A glutamate on a short loop is the landmark of this site, offering a binder both a charged side chain and backbone atoms for hydrogen bonding. A phenylalanine sits beside it, and strands supply most of the surrounding surface. The target is a flavin reductase like domain-containing protein from Pseudomonadota.

Target sequence: MLSQFTKLLTMNDKFDSDAFRKACGLWASGVSIVTTINKAGNPFGLTMNAVSSLSLTPPMFLVCVDNNSDTLGPMLETQIFGINMLCASQQSISNNFAKKGVNKFDNIDWCLGEFGIPLISGALLSIECSVYNVYEGGDHQIVCGLVKGWTSNDSDDDPLLYYRGGYQEFKR

The starting design, a 77-residue helical minibinder: DKGLFEMTPEELRRYFEREAEGTDAVEYFSFYVSLLKKARDQAASAARRKGSPYAARPARNFQRRVRVYEGLLAAAQ

A model of the two together, with the target as the first chain:
Amino acid sequence: MLSQFTKLLTMNDKFDSDAFRKACGLWASGVSIVTTINKAGNPFGLTMNAVSSLSLTPPMFLVCVDNNSDTLGPMLETQIFGINMLCASQQSISNNFAKKGVNKFDNIDWCLGEFGIPLISGALLSIECSVYNVYEGGDHQIVCGLVKGWTSNDSDDDPLLYYRGGYQEFKR
Amino acid sequence: DKGLFEMTPEELRRYFEREAEGTDAVEYFSFYVSLLKKARDQAASAARRKGSPYAARPARNFQRRVRVYEGLLAAAQ
């Protein structure tokens, strides 16, 4: 208690979102590219670590998508999306999909999966989902996906890790 | 459970009909015809770069499903 760093969120006071973001960075995570395709057949995607398994019966995953993301509209329109968990060697792909307003798919190796969803080649795990439900979560949407199928990489590659606002080396 | 590449055309048709329930069938099947044609063409291009006859199997699997969706689209129109 005496050595604890504590921030109190006060009602109606100015919120320091940068301090909160840094605090959230203490929750170590993998890094994913969440992908979809619009009705015209153009692929969309964004870098995300706000993903989680949700259910075994039925098999489900969820993703938390920023309301301002260019990927959210197409995802809700076509009701399909992919989750591509990156390996350590794919840091450049993570950086590419974290940028807004660039042509993210032009210079990377990707393919359409079994269910027609864009997948990042070489990912540790790619999951193809249909949208099951969508819930409002502040400035994000919680998009719950029913898993249609998945493909795992058989290599012994390390995961791409994120901790304290940066990429981290996986120790075995 | 069977994967899509293991299903017969009749099994695929029933599966896709169930997935289209509660939607505009013409719009739904039209979208998937377009989507799977792109997947087929991408897979065919990848197979040509590899130069292996075994690499062409994904493109043939997509084309098989394209034909099923085209039949469903025609029936829905």
């Amino acid at each position: 208690m005496l050595s604890q760093f504590t921030k109190l969120l006060t009602m109606n006071d100015k919120f320091d979102s940068d301090a909160f973001r840094k605090a959230c960075g203490l929750w170590a995570s993998g890094v994913s590219i969440v992908t979809t395709i619009n009705k015209a057949g153009n692929p969309f995607g964004l870098t995300m670590n706000a993903v989680s398994s949700l259910s075994l019966t039925p098999p489900m995953f969820l993703v938390c998508v920023d309301n301002n993301s260019d990927t959210l509209g197409p995802m809700l329109e076509t009701q399909i999306f992919g989750i591509n968990m990156l390996c350590a060697s794919q840091q450049s792909i993570s950086n590419n999909f974290a940028k807004k307003g660039v042509n993210k798919f032009d210079n990377i190796d990707w393919c359409l999966g079994e269910f027609g969803i864009p997948l990042i080649s070489g990912a540790l795990l790619s999951i193809e989902c249909s949208v099951y439900n969508v819930y409002e979560g502040g400035d994000h949407q919680i998009v719950c996906g029913l898993v249609k199928g998945w493909t795992s990489n058989d290599s012994d590659d390390d995961p791409l890790l994120y901790y304290r606002g940066g990429y981290q080396e996986f120790k075995r | 459970d069977k994967g899509l590449f293991e299903m017969t055309p009749e099994e695929l048709r029933r599966y896709f009909e169930r997935e289209a329930e509660g939607t505009d069938a013409v719009e739904y099947f039209s979208f998937y015809v377009s989507l799977l044609k792109k997947a087929r063409d991408q897979a065919a291009s990848a197979a040509r770069r590899k130069g292996s006859p075994y690499a062409a199997r994904p493109a043939r699997n997509f084309q098989r499903r394209v034909r099923v969706y085209e039949g469903l689209l025609a029936a829905a129109q």

All structures and binding changes here are computed, not measured in the lab. Substitutions are always in the binder, and each mutant builds on the running best.

## Mutant 1: Leu36Phe

Should Leu36Phe go into the affinity-maturation round?

Result: Yes; it is predicted to boost binding greatly. Leu36, in helix 2, has no steady target contact, whereas phenylalanine lies against the target's Phe115 and Gly116. The larger ring probably fills space that leucine cannot reach. This becomes the running best.

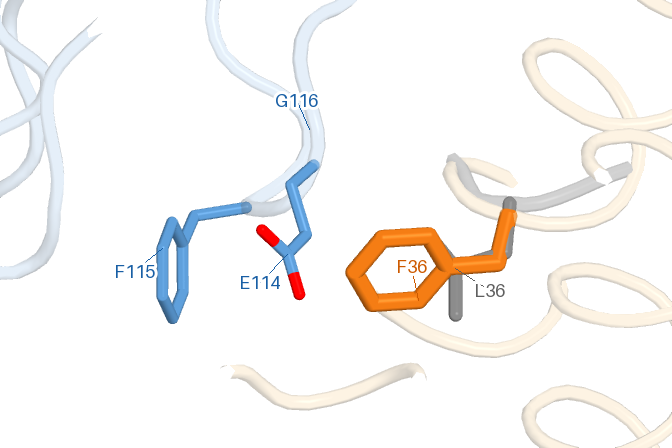
Leu36Phe, with the old side chain gray, the new one orange, and target Glu114, Phe115 and Gly116 blue. These views use one predicted model apiece and draw its polar contacts as dashes; the discussion ignores those that don't recur across predictions.

## Mutant 2: Phe36Trp/Arg65Asn

Is Phe36Trp/Arg65Asn worth making?

Result: Probably not; binding is predicted to fall sharply. Tryptophan keeps the ring's contacts and adds target Glu114, while Asn65, in helix 3, loses arginine's hydrogen bond to the Glu114 backbone. Binder Gln42 gains a bond to the backbone of target Trp110. Tryptophan may be too bulky, but neither substitution is tested alone.

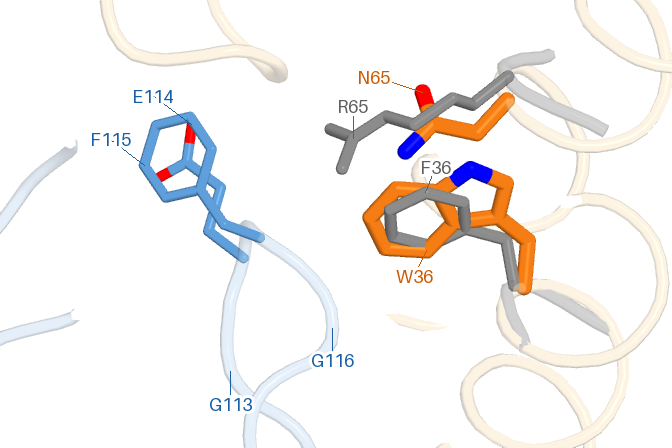
Phe36Trp/Arg65Asn beside target residues Gly113 to Gly116.

## Mutant 3: Lys38Leu/Phe62Gln

Does Lys38Leu/Phe62Gln improve complementarity at the interface?

Result: No, predicted binding is far worse. Beforehand, Lys38 in helix 2 grazes target Gly41 and Leu112, and Phe62 in helix 3 rests on target Glu114. The mutant cannot be placed reliably, so lost aromatic packing is only a possible cause.

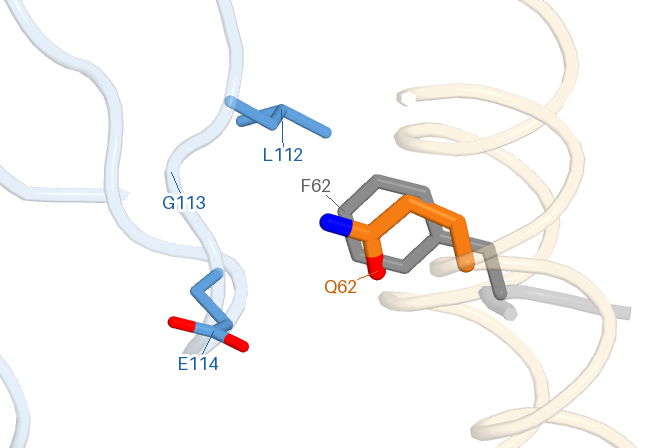
Phe62Gln near target Leu112, Gly113 and Glu114.

## Mutant 4: Thr23Pro/Ser30Ala

If Thr23Pro/Ser30Ala were made, would binding suffer?

Result: Yes, it is expected to. Neither loop position 23 nor helix 2 position 30 steadily touches the target, before or after. Binder Phe36 loses contact with target Gly116, suggesting an indirect effect.

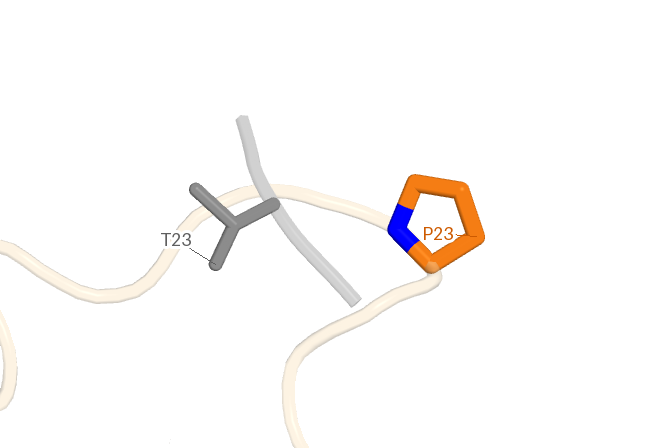
Thr23Pro, with the old binder laid onto the new pose and no target residue close enough to draw.

## Mutant 5: Phe31Leu

Assuming Phe31Leu were built, would it beat the running best?

Result: Probably not; it is predicted to fall far short. Phe31, in helix 2, sits against target Lys39 and Thr78, and with leucine no dependable binding mode emerges. Hydrophobicity alone seems insufficient here.

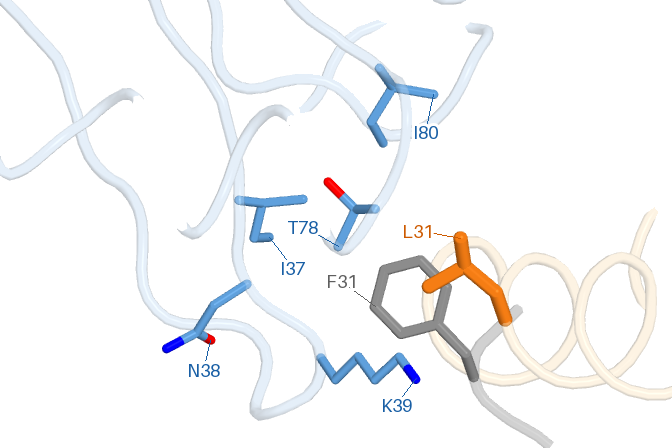
Phe31Leu among target Ile37, Lys39, Thr78 and Ile80.

## Mutant 6: Phe31Thr

What does Phe31Thr do to binding?

Result: It greatly weakens predicted binding. The binder's placement again becomes uncertain. Small, polar threonine presumably cannot cover target Lys39 and Thr78 as the broad ring does.

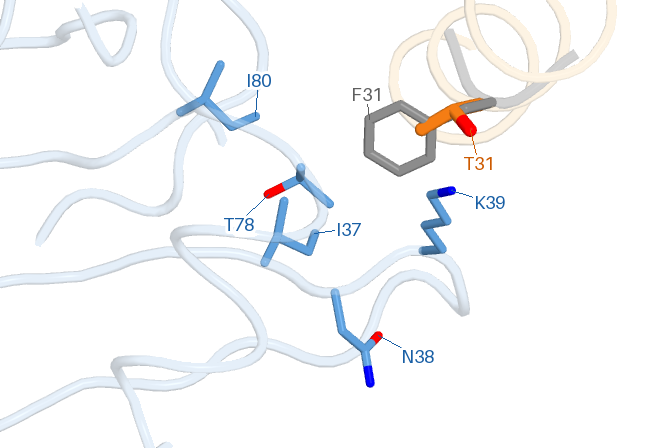
Phe31Thr laid onto the earlier design's pose, near target Lys39, Thr78 and Ile80.

## Mutant 7: Gln42Met

Does Gln42Met belong in the affinity-maturation round?

Result: It is optional; predicted binding is about the same. Gln42, in helix 2, touches target Cys111 and hydrogen-bonds to the Leu112 backbone. Methionine gives up that bond but lies along Trp110, Cys111 and Leu112, apparently an even trade. Glutamine stays.

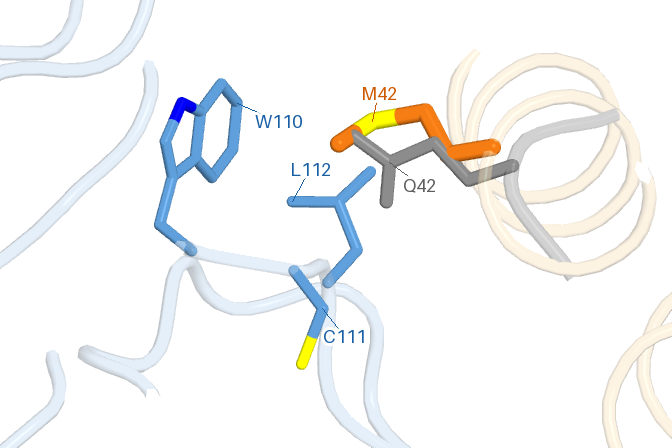
Gln42Met beside target Trp110, Cys111 and Leu112.

## Mutant 8: Lys38Leu/Pro58Arg

Is Lys38Leu/Pro58Arg worth a try?

Result: Probably, yes; a gain in binding is predicted. Leucine settles against target Gly41 and Leu112, which lysine only brushes. In helix 3, Arg58 hydrogen-bonds to the Leu112 backbone, where proline has no steady contact. Either could help, and both are carried forward. Leu38's presence here also points to Phe62Gln as the likelier problem in mutant 3.

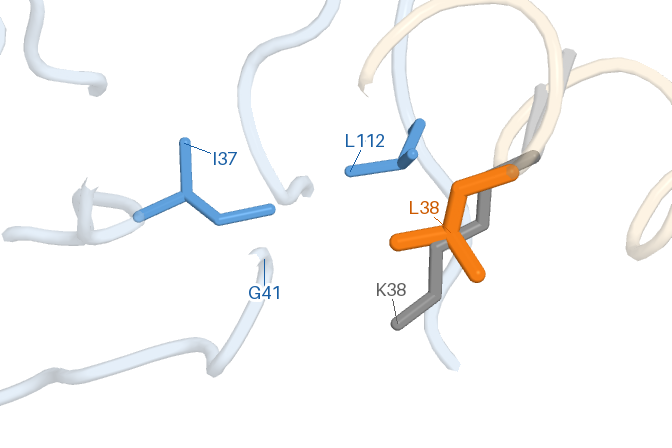
Lys38Leu with target Ile37, Gly41 and Leu112.

## Mutant 9: Ala39Leu

Does Ala39Leu improve the fit to the target?

Result: No, modelled binding worsens severely. Ala39, in helix 2, already meets target Leu112, and the leucine mutant yields no trustworthy complex. There is probably too little room for a larger side chain.

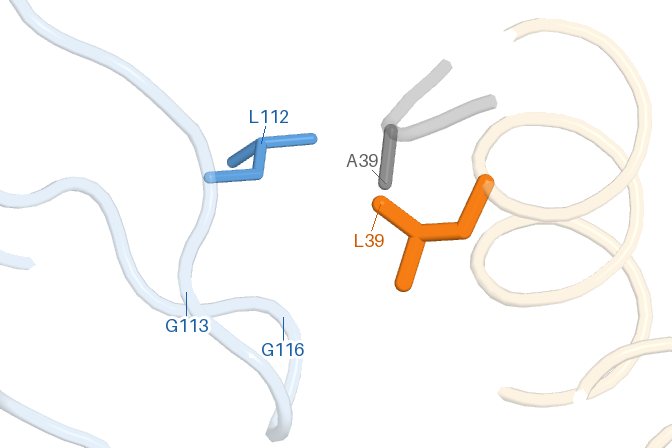
Ala39Leu near target Leu112, Gly113 and Gly116.

## Mutant 10: Gln42Phe

Would binding suffer with Gln42Phe?

Result: Yes, a decline is predicted. Like methionine, phenylalanine trades the backbone hydrogen bond for packing along target Trp110, Cys111 and Leu112. Here, though, binder Phe36 also loses target Gly116, so the rigid ring may be harder to accommodate than a flexible chain.

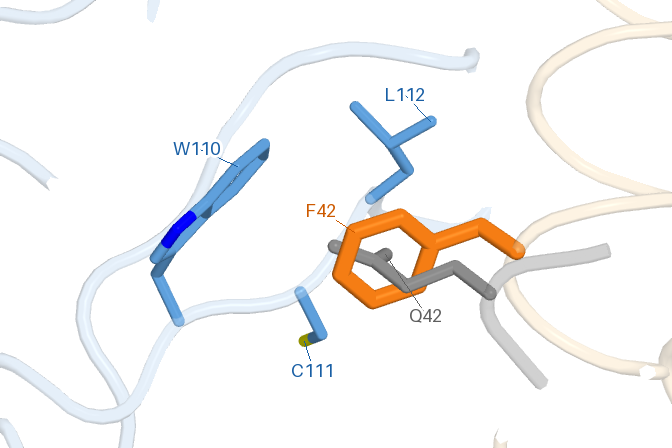
Gln42Phe beside target Trp110, Cys111 and Leu112.

## Mutant 11: Glu19Arg/Phe31Glu

Would Glu19Arg/Phe31Glu outperform the running best?

Result: Probably not; its predicted binding is far weaker. Glu19, in helix 1, forms a salt bridge with target Lys148, while Phe31 covers target Lys39, Thr78 and Ile80. The mutant has no reliable placement. Arginine could repel Lys148, and glutamate would put charge on a partly hydrophobic patch.

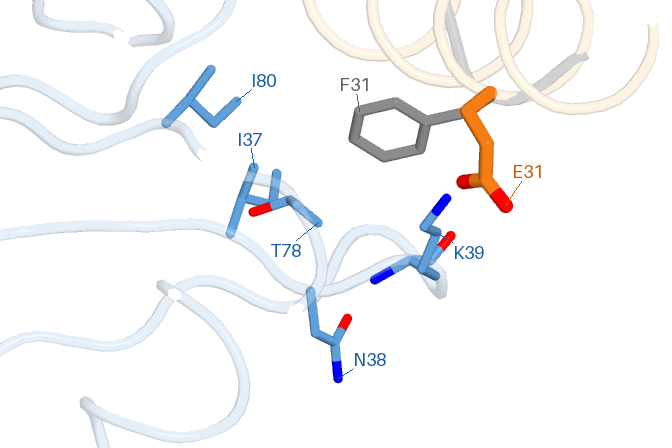
Phe31Glu laid onto the earlier design's pose, near target Lys39, Thr78 and Ile80.

## Mutant 12: Asp1Gln/Arg65Ile

How does Asp1Gln/Arg65Ile affect binding?

Result: It greatly strengthens predicted binding. Position 1, at the binder's tip, makes no steady contact either way. Ile65 only skims target Glu114, losing arginine's backbone hydrogen bond. Elsewhere, binder Tyr15 gains contact with target Phe115, and binder Phe62 with target Gly113. The binder may sit more snugly around the loop, though neither substitution can take sole credit. Both join the running best.

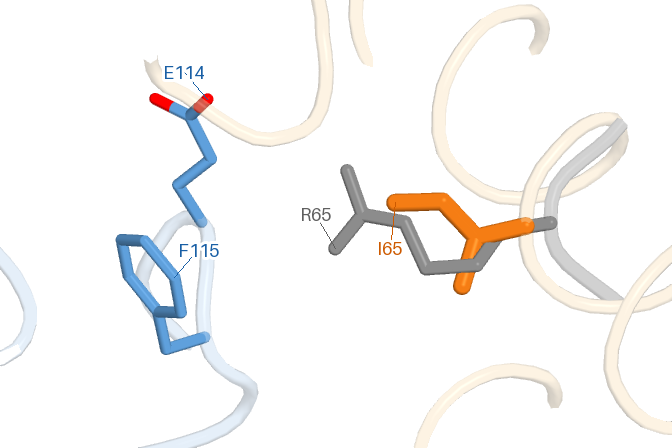
Arg65Ile beside target Glu114 and Phe115.

## Mutant 13: Leu4Asn/Phe36Tyr

Should affinity maturation include Leu4Asn/Phe36Tyr?

Result: No; it is predicted to undermine binding. In the binder's opening loop, Asn4 exchanges leucine's packing against target Glu114 for an extra hydrogen bond to its backbone. Tyr36 also bonds to that backbone but leaves Gly116. Binder Phe5 loses its bond to Glu114, and binder Tyr15 its contact with Phe115. The new polar contacts apparently fail to repay these losses.

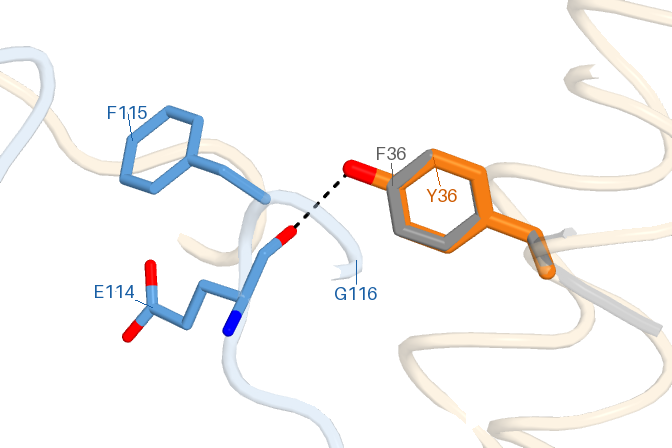
Phe36Tyr with target Glu114, Phe115 and Gly116.

## Mutant 14: Gln42Phe/Arg58Ser

Would Gln42Phe/Arg58Ser be worthwhile?

Result: Probably not; a steep fall in binding is predicted. Both original residues hydrogen-bond to the backbone of target Leu112. Phe42 instead rests on Trp110 and Cys111, and Ser58 makes no lasting contact. Gln42Phe alone costs less in an earlier background, suggesting that Arg58 contributes.

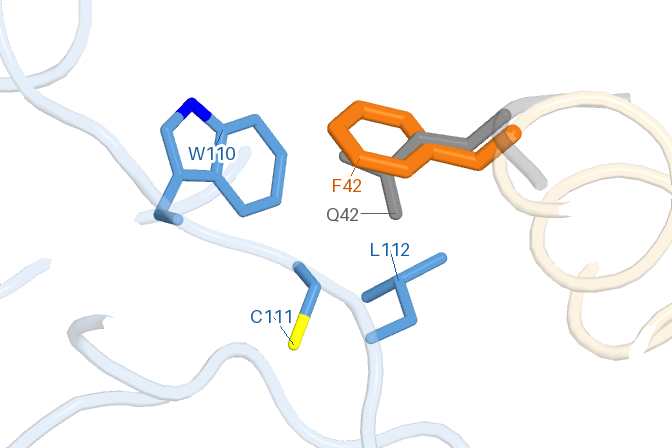
Gln42Phe near target Trp110, Cys111 and Leu112.

## Mutant 15: Leu4Trp/Lys50Arg

Does Leu4Trp/Lys50Arg make the interface more complementary?

Result: No, computed binding is essentially unchanged. Trp4 keeps the backbone bond to target Glu114 and the contact with Phe115, shifting its other packing from Glu114 to Lys148. Binder Tyr15 and Phe31 lose target Phe115 and Ile80, respectively, perhaps offsetting any gain. Position 50, in helix 2, makes no steady contact either way. Neither substitution is kept.

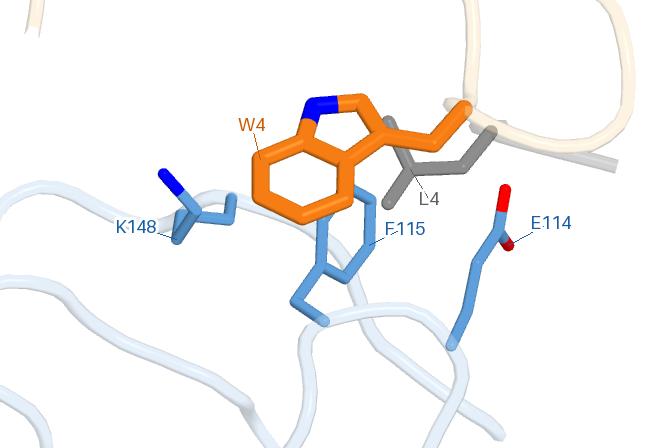
Leu4Trp with target Glu114, Phe115 and Lys148.

## Mutant 16: Glu27Gln

If Glu27Gln were made, would binding suffer?

Result: No, it is expected to hold steady. Glu27, in helix 2, forms a salt bridge with target Lys39 that glutamine loses. Such pairs often contribute little when water competes for the charges, which may apply here. Glutamate stays.

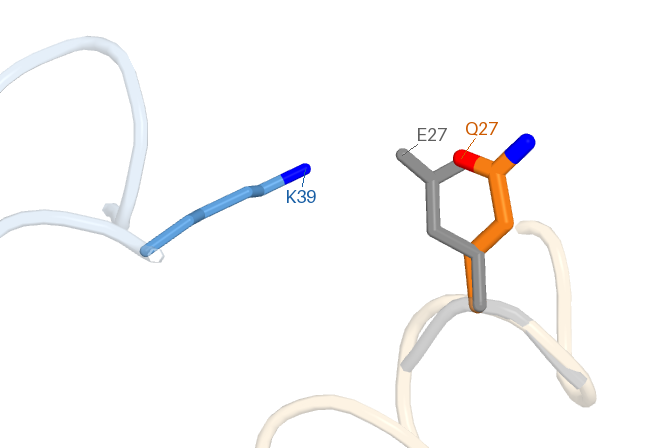
Glu27Gln beside target Lys39.

## Mutant 17: Leu4Lys/Phe31Leu

Assuming Leu4Lys/Phe31Leu were built, would it beat the running best?

Result: Probably not; predicted binding falls far short. Leu4 lies against target Glu114 and Phe115, and Phe31 against target Lys39, Thr78 and Ile80, but the mutant's arrangement is too uncertain to read. Phe31Leu is very costly alone and could explain the drop, leaving lysine's effect unknown.

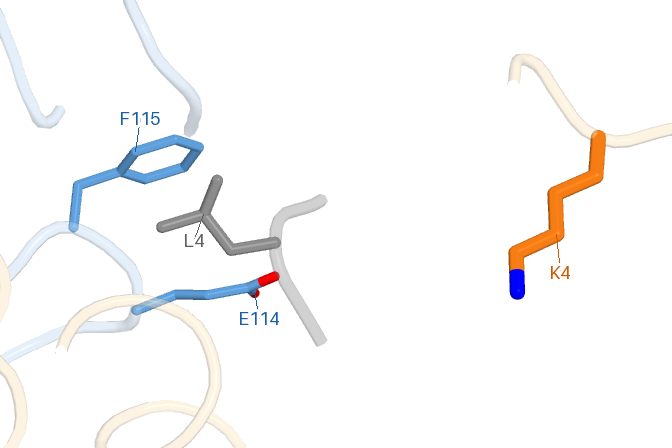
Leu4Lys laid onto the earlier design's pose, beside target Glu114 and Phe115.

## What this target wants

The overall best is mutant 12, which carries Asp1Gln/Leu36Phe/Lys38Leu/Pro58Arg/Arg65Ile and is predicted to bind far better than the start.

Final sequence: QKGLFEMTPEELRRYFEREAEGTDAVEYFSFYVSLFKLARDQAASAARRKGSPYAARRARNFQRIVRVYEGLLAAAQ

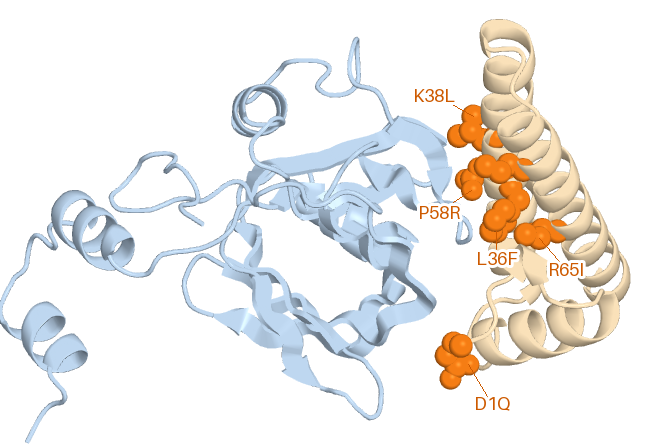
The final complex, with the target pale blue, the binder pale orange and side chains that differ from the start as orange spheres.

The predictions favor phenylalanine at binder position 31, over target Lys39, Thr78 and Ile80, and at 36, against target Phe115 and Gly116. Phe62, on target Gly113 and Glu114, probably matters too. Around target Leu112, they favor a small alanine at 39, glutamine or flexible methionine at 42, and Leu38 together with hydrogen-bonding Arg58. Ile65, paired with Gln1, is preferred despite a lost hydrogen bond, while position 27 does not appear to need its charge.

The predictions argue against smaller or polar residues at 31, bulk at 39 and a rigid ring at 42. Tryptophan and tyrosine at 36 also look unfavorable, though each appears only alongside another substitution. Overall, they favor closely fitted hydrophobic packing around the target's loop over simply adding hydrogen bonds to it.